Designing a minibinder against a bacterial hydrogenase maturation factor

The surface that this binder covers on its target, a bacterial hydrogenase maturation factor, has a patch of strands and loops with exposed nonpolar side chains, a hydrophobic helix near the C-terminus, and the more polar tail that follows that helix. The binder is a helical miniprotein of 83 residues. All the structures and binding outcomes here come from computation, and none has been measured.

Target sequence: MCLGIPGKVVAVNQDENWAVIESFGVQKKVSIALVDEEVAPGDYLMVHTGYALGKIDLKEAESSLKLWEEILFAKQPS

Starting binder sequence: SERLVDILRALISRVRQLRAAFGEDASEEDLMRLMRRMARRWLREELGGPSEENVRLLMDGVREYMRSGDEERAVRDFRRRIQ

Predicted structure:
Amino acid sequence: MCLGIPGKVVAVNQDENWAVIESFGVQKKVSIALVDEEVAPGDYLMVHTGYALGKIDLKEAESSLKLWEEILFAKQPS
Amino acid sequence: SERLVDILRALISRVRQLRAAFGEDASEEDLMRLMRRMARRWLREELGGPSEENVRLLMDGVREYMRSGDEERAVRDFRRRIQ
Repeated sequence: MCLGIPGKVVAVNQDENWAVIESFGVQKKVSIALVDEEVAPGDYLMVHTGYALGKIDLKEAESSLKLWEEILFAKQPS
Repeated sequence: SERLVDILRALISRVRQLRAAFGEDASEEDLMRLMRRMARRWLREELGGPSEENVRLLMDGVREYMRSGDEERAVRDFRRRIQ
């Protein structure tokens, strides 16, 4: 069920296969070893369990982050 | 007041969700910053505006929960502080 929160790339190390992404002011290091295209700062990544699964376009990223914002910032806890 | 306690319990529940969503490697400092944003928003919605004291007390309670893993202890300590 649980794709992680997508994020915007702020740093990349291609040699070590990781990127740092940012979502809602929180940075997280993820592996890009499973992404078979070039990753650059400013790209958005879809993430699962510490791994980026691929790049997503801005429109998809904005839609996903808007849903996550509603989930995270609504006061009705589960 | 019971509203502050309700807000603290909601924040604690959200810590569990955030840890699941961002993973174990997310900075505690970053998570606390996000939690403070939530607290300010919820205080505005429930009590007409955030006070710095209420934000601080709520964040102390959240931090206690993050340290101990014990929600009821964190709430009990929080109730004592808001008397």

The starting binder meets this surface with its first two helices. On helix 1, R14 hydrogen bonds to the target backbone at I71, L72 and A74, and L18 rests on target L72. Binder A21 sits against target I5 and W68, while binder F22 lies across target I5, S23 and V26. On helix 2, D30 and L31 touch target V26, and L34, R37, M38 and W42 gather around target F73. Binder E46 forms a salt bridge with target K75.

Each variant is made from, and compared with, the baseline, meaning the best design up to that point. Substitutions are always in the binder.

1. A10→Q, in helix 1, is predicted to stabilize the complex. The alanine only grazes target K75 and P77, whereas the longer glutamine lies against K75 and Q76 and hydrogen bonds to the Q76 backbone. Binder D6 also gains a salt bridge to target K75, along with a hydrogen bond and packing at S78. An amide probably suits this spot because the tail offers exposed backbone groups. This variant becomes the baseline.

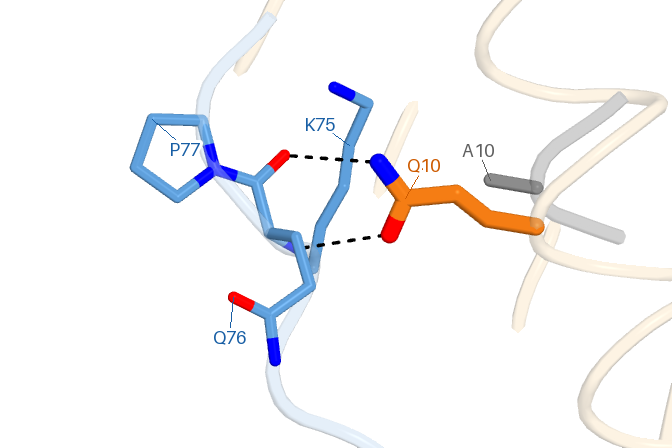
Binder A10→Q beside target K75, Q76 and P77, with the old side chain in gray, the new one in orange and target residues in blue. In every panel, a dashed line is a polar contact in that particular model; the text follows the consensus of the predictions, so the two can differ.

2. With L34→F in helix 2, the design is far less likely to bind, by the model. The leucine fits among target F24, V26 and F73, where the strand region meets the helix. With phenylalanine, the model cannot place the binder reliably. Both residues are hydrophobic, so the likely trouble is the size and rigidity of the ring. L34 stays.

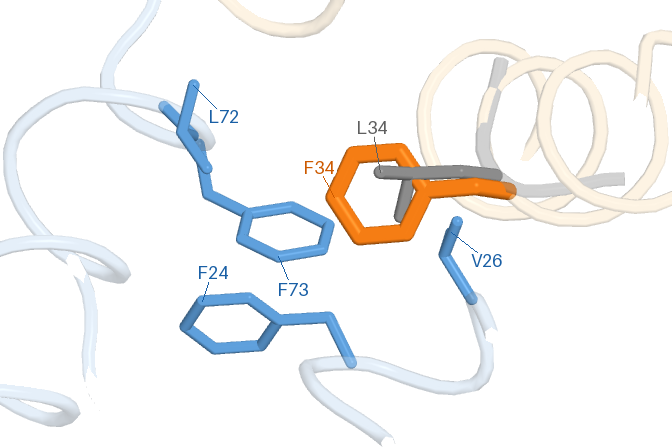
Binder L34→F among target F24, V26, L72 and F73.

3. D30→E and R41→K, both in helix 2, leave predicted affinity about the same. Like the aspartate, the glutamate touches target V26 and hydrogen bonds to the Q27 backbone. The lysine keeps the arginine's contact with target F73 and adds a hydrogen bond to its backbone, with no evident net gain. Both substitutions conserve charge, and neither is carried forward.

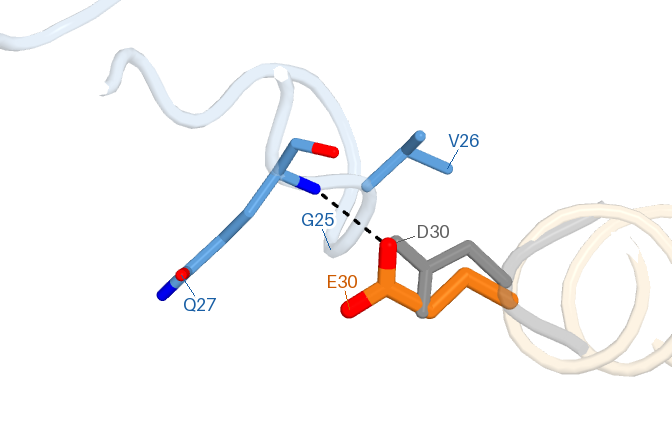
Binder D30→E next to target G25, V26 and Q27.

4. Combining D6→K and F22→E in helix 1 gives a much poorer predicted binder. In the baseline, D6 pairs with target K75 and bonds to S78, and F22 covers target I5, S23, V26 and K28. The variant has no dependable bound structure. Plausibly the new lysine repels K75 and the glutamate puts a charge on a largely nonpolar patch, but their effects cannot be separated. Both are dropped.

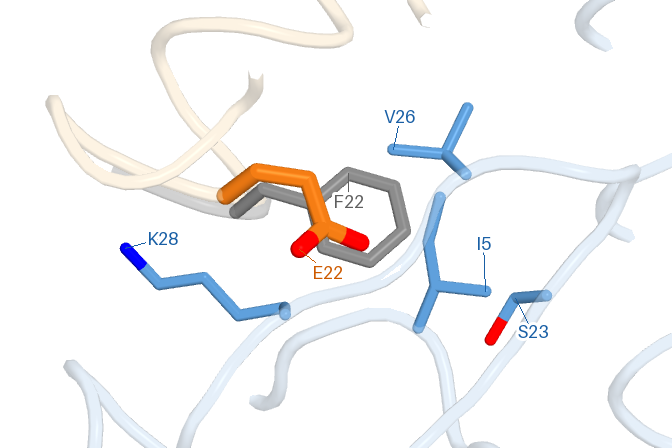
Binder F22→E, laid onto the earlier design's pose, with target I5, S23, V26 and K28.

5. F22→T in helix 1 and W42→I in helix 2 are together predicted to destabilize the complex greatly. Baseline F22 covers the target strands, and W42 lies against target F73, A74 and K75 while bonding to the F73 backbone. No convincing binding mode emerges for the variant. Both replacements are smaller, and an isoleucine side chain cannot hydrogen bond, so either could be responsible. The baseline stands.

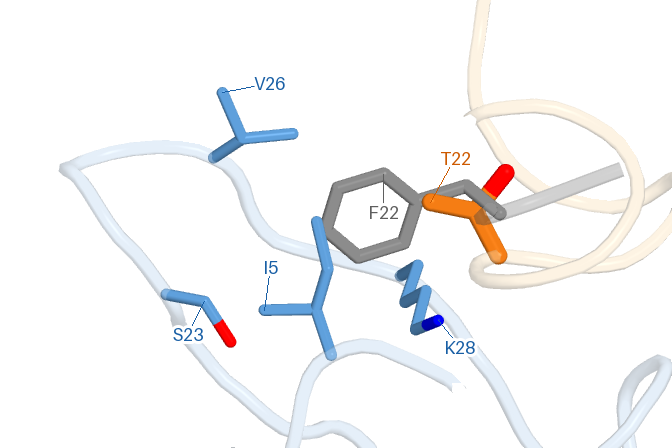
Binder F22→T with target I5, S23, V26 and K28.

6. When Q17→L is made in helix 1, predicted affinity increases. The glutamine makes only glancing contact with target I71 and L72, but leucine settles against W68 and L72. A nonpolar side chain seems the better match for this hydrophobic face of the target helix. Elsewhere, binder F22 gains a backbone hydrogen bond to target K28, and binder D6 loses its packing against target S78. L17 joins the baseline.

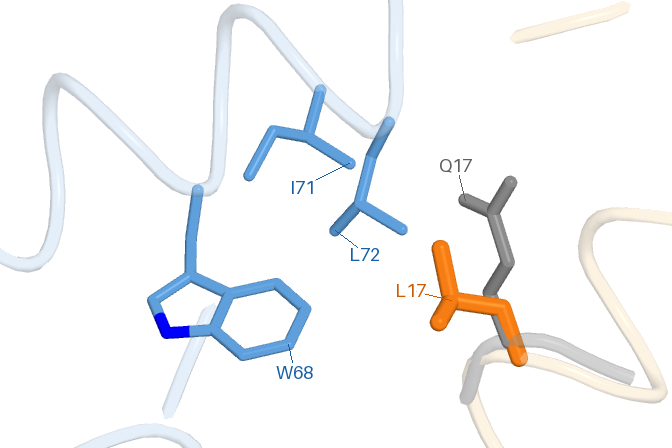
Binder Q17→L facing target W68, I71 and L72.

7. A20→S and A21→V, at the end of helix 1, make a much better predicted binder. A20 has no consistent target contact, and the serine just brushes target H48 and T49. The valine keeps the alanine's contacts with target I5 and W68, and its backbone now hydrogen bonds to that of T49. Binder D6 trades its hydrogen bond to target S78 for packing, and binder E46 loses its salt bridge to target K75. Valine may fill the hydrophobic space better, but the gain belongs to the pair, and both are carried forward.

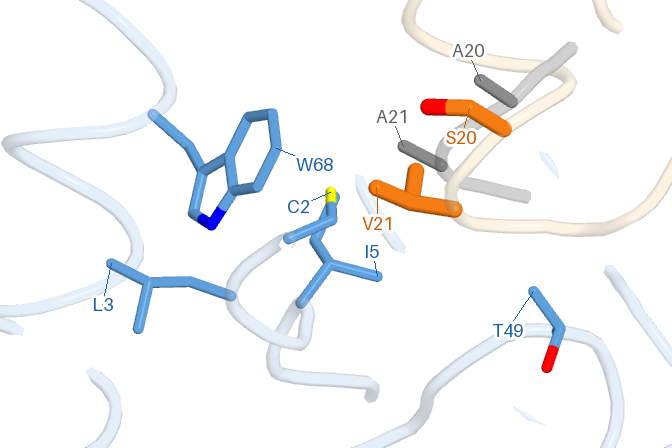
Binder A21→V and A20→S near target C2, L3, I5, T49 and W68.

8. G23→Y, in the loop after helix 1, sharply decreases predicted affinity. The glycine hardly meets target T49. Tyrosine does lie against it, but the backbone hydrogen bond between binder V21 and T49 disappears, while binder D6 regains its bond to target S78. Glycine can adopt backbone angles that other residues find costly, and the turn may need these to position V21. The baseline keeps G23.

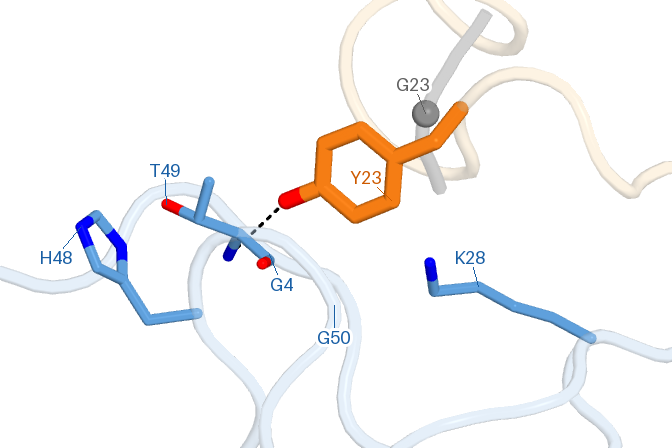
Binder G23→Y with target G4, K28, H48, T49 and G50.

9. The variant with I7→L in helix 1 and E46→L in helix 2 is less likely to bind, by the model. Both original residues contact target K75. L7 still does, while L46 nearly loses touch with it. Removing a negative charge near that lysine is a reasonable explanation, although the altered shape at position 7 could also contribute. Neither substitution is kept.

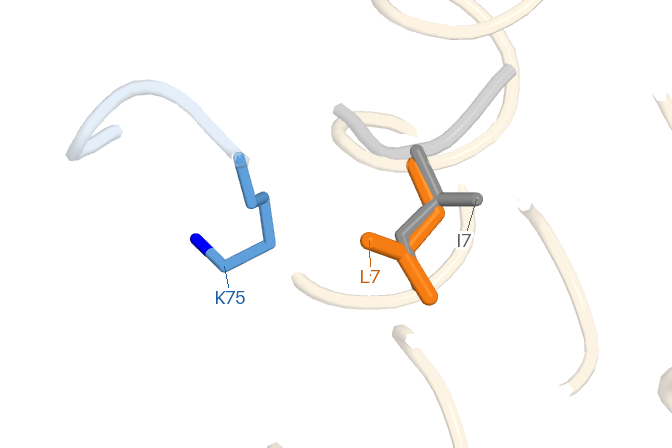
Binder I7→L alongside target K75.

10. G23→H, in the loop between the helices, is predicted to destabilize the complex strongly. Like tyrosine, histidine makes fuller contact with target T49, and binder V21 again loses its backbone bond there. Binder F22 also loses contact with target S23, and binder D25 its salt bridge to target K28. The same broken bond with two different rings suggests a problem of bulk or loop geometry. Glycine remains.

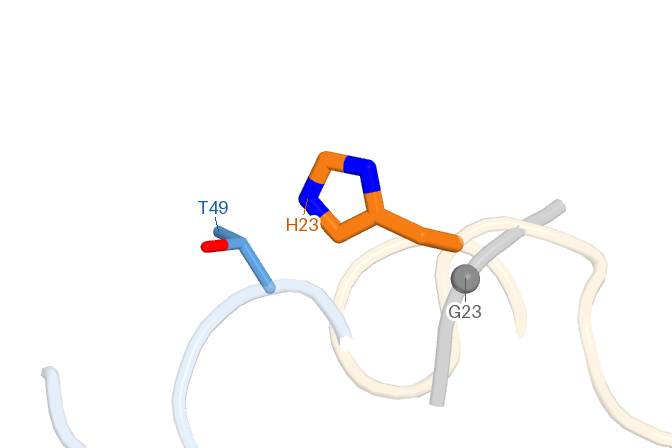
Binder G23→H beside target T49.

11. W42→Y in helix 2 yields a far poorer predicted binder. Tyrosine preserves the hydrogen bond to the target F73 backbone and the contact with K75, but not the packing against F73. Binder D6 and I7 lose their interactions with target K75, and binder R14 its packing against target L72. New contacts from binder L17 to L72 and binder E46 to K75 do not compensate. The broad indole ring apparently matters beyond its hydrogen bond, and W42 is retained.

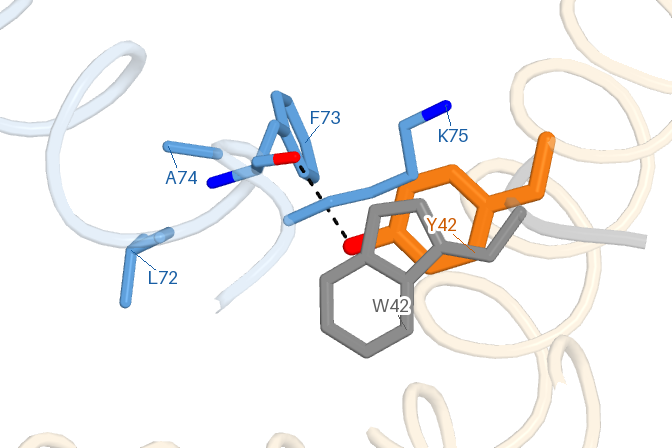
Binder W42→Y with target L72, F73, A74 and K75.

12. Q10→A restores the starting residue in helix 1, and predicted affinity decreases. Alanine gives up the contact with target K75 and the backbone bond to Q76, which it now only skims. The salt bridge from binder D6 to K75 goes too. This mirrors the first variant and supports the idea that glutamine helps hold the target's tail in place. Q10 stays.

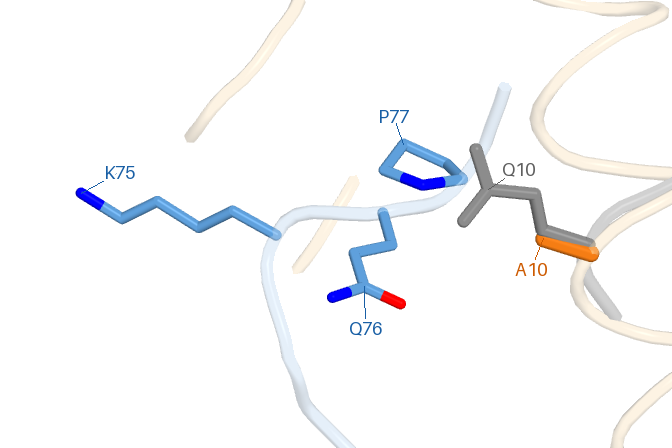
Binder Q10→A near target K75, Q76 and P77.

13. With R14→A in helix 1 and R41→A in helix 2, the design is much less likely to bind, by the model. In the baseline, R14 bonds to the target backbone at I71, L72 and A74, and R41 leans on target F73. The variant cannot be placed on the target with any certainty. Arginine suits the free carbonyls at the end of a helix, so R14 is probably the larger loss, though it is never changed alone. Both arginines are kept.

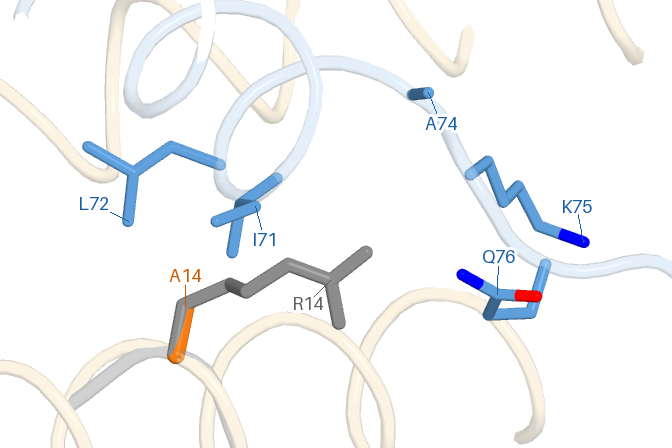
Binder R14→A, laid onto the earlier design's pose, with target I71, L72, A74, K75 and Q76.

14. F22→V in helix 1 plus D30→S in helix 2 brings a large decrease in predicted affinity. Valine still touches target K28 and gains a backbone bond with G50, but loses I5, S23, V26 and the bond to K28. Serine stays against target V26 without the aspartate's bond to Q27. Binder D25 and L31 pick up contacts with target K28 and V26, respectively. Losing the ring's coverage is a likely cost, though the serine may share the blame. The baseline is unchanged.

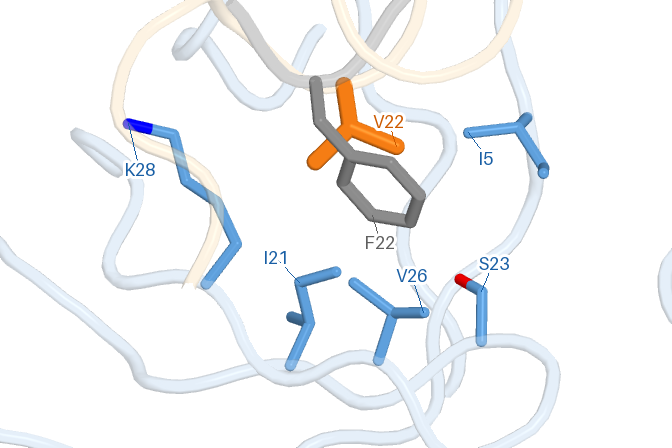
Binder F22→V with target I5, I21, S23, V26 and K28.

15. V21→F in helix 1 is predicted to destabilize the complex. Phenylalanine keeps the valine's contacts with target I5 and W68 and the backbone bond with T49, and it also reaches G4 and H48. Binder D6 gains a hydrogen bond to target S78. These contacts do not explain the result, although the ring may be too large to sit comfortably. V21 is retained.

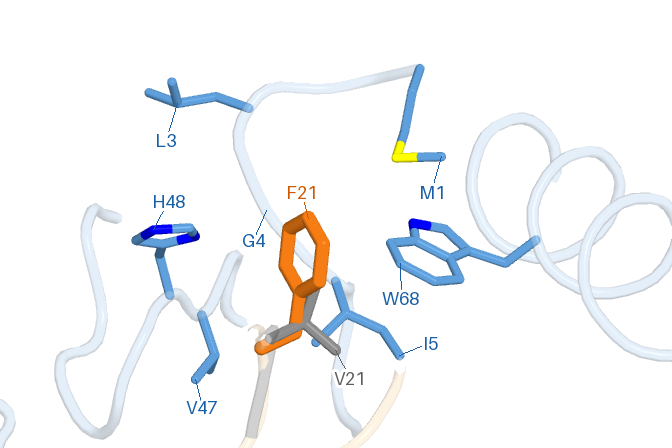
Binder V21→F among target residues including G4, I5, H48 and W68.

16. R37→P, within helix 2, produces a much poorer predicted binder. In this baseline the arginine hydrogen bonds to the backbone of target F24, whereas proline makes no lasting contact. The bonds from binder F22 to target K28 and binder D30 to target Q27 also vanish, and binder D6 swaps packing for a hydrogen bond at target S78. Proline lacks the amide hydrogen that a helix needs, so distortion could account for the distant losses. It is not kept.

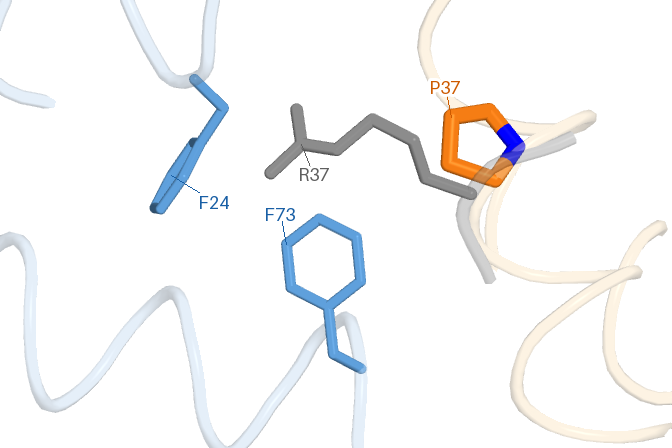
Binder R37→P near target F24 and F73.

17. M38→I in helix 2 makes the design more likely to bind, by the model. Isoleucine touches target L72 and F73 just as methionine does, and the only new interaction is a hydrogen bond from binder D6 to target S78. The local contacts therefore offer no clear reason. Perhaps the less flexible, branched side chain gives up less freedom on binding. This variant becomes the baseline.

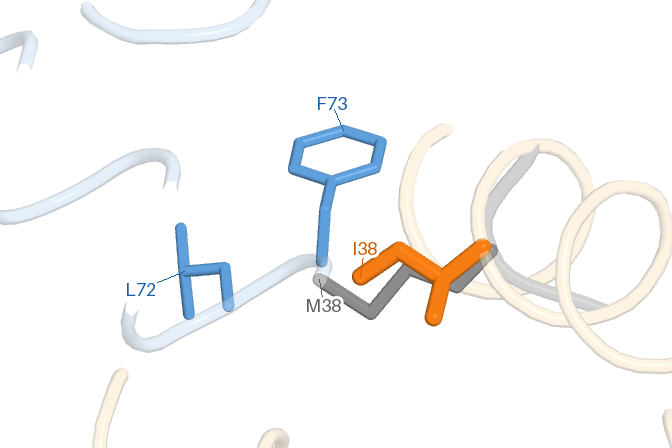
Binder M38→I against target L72 and F73.

18. On making L31→N in helix 2, predicted affinity decreases. Both side chains have only marginal contact with target V26, so the interface does not show why. Asparagine is more polar and less favorable in a helix, and it may weaken the binder's own fold. L31 stays.

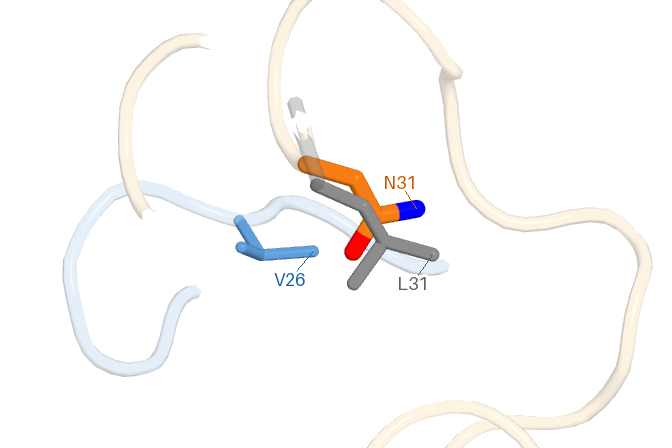
Binder L31→N beside target V26.

The best design overall is variant 17, which carries A10→Q, Q17→L, A20→S, A21→V and M38→I. It is a far better predicted binder than the starting design, and its interface is modelled with confidence.

Final binder sequence: SERLVDILRQLISRVRLLRSVFGEDASEEDLMRLMRRIARRWLREELGGPSEENVRLLMDGVREYMRSGDEERAVRDFRRRIQ

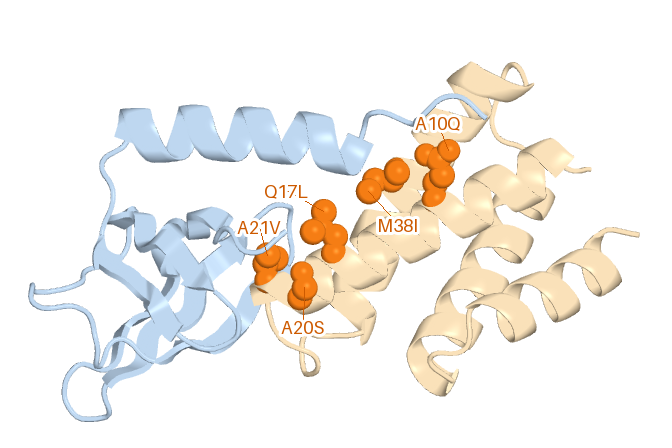
The whole final complex, with the target in pale blue, the binder in pale orange and the side chains that differ from the start as orange spheres.

Against this target, the predictions favor a hydrophobic center with closely matched side chain sizes. Binder L17, L18 and V21 cover target W68, L72 and I5, with valine favored in the company of S20. Binder F22 spreads over the strands, and every variant that replaces it fares much worse, though each has a second substitution. Around target F73, the preferred binder residues are leucine at 34, isoleucine at 38 and tryptophan at 42.

At the edges, the predictions favor polar side chains that meet exposed backbone or an opposite charge. Binder R14 caps the end of the target helix, Q10 bonds to the tail, and an acidic residue at 30 reaches the backbone of target Q27. Binder D6 and E46 flank target K75, and binder D25 pairs with target K28.

The predictions argue against phenylalanine at binder positions 21 and 34, bulky replacements for G23, proline at 37, asparagine at 31, and changes that strip acidic residues from around target K75. Extra contact alone is not enough, and the favored designs fit the surface while preserving their hydrogen bonds to the target's backbone.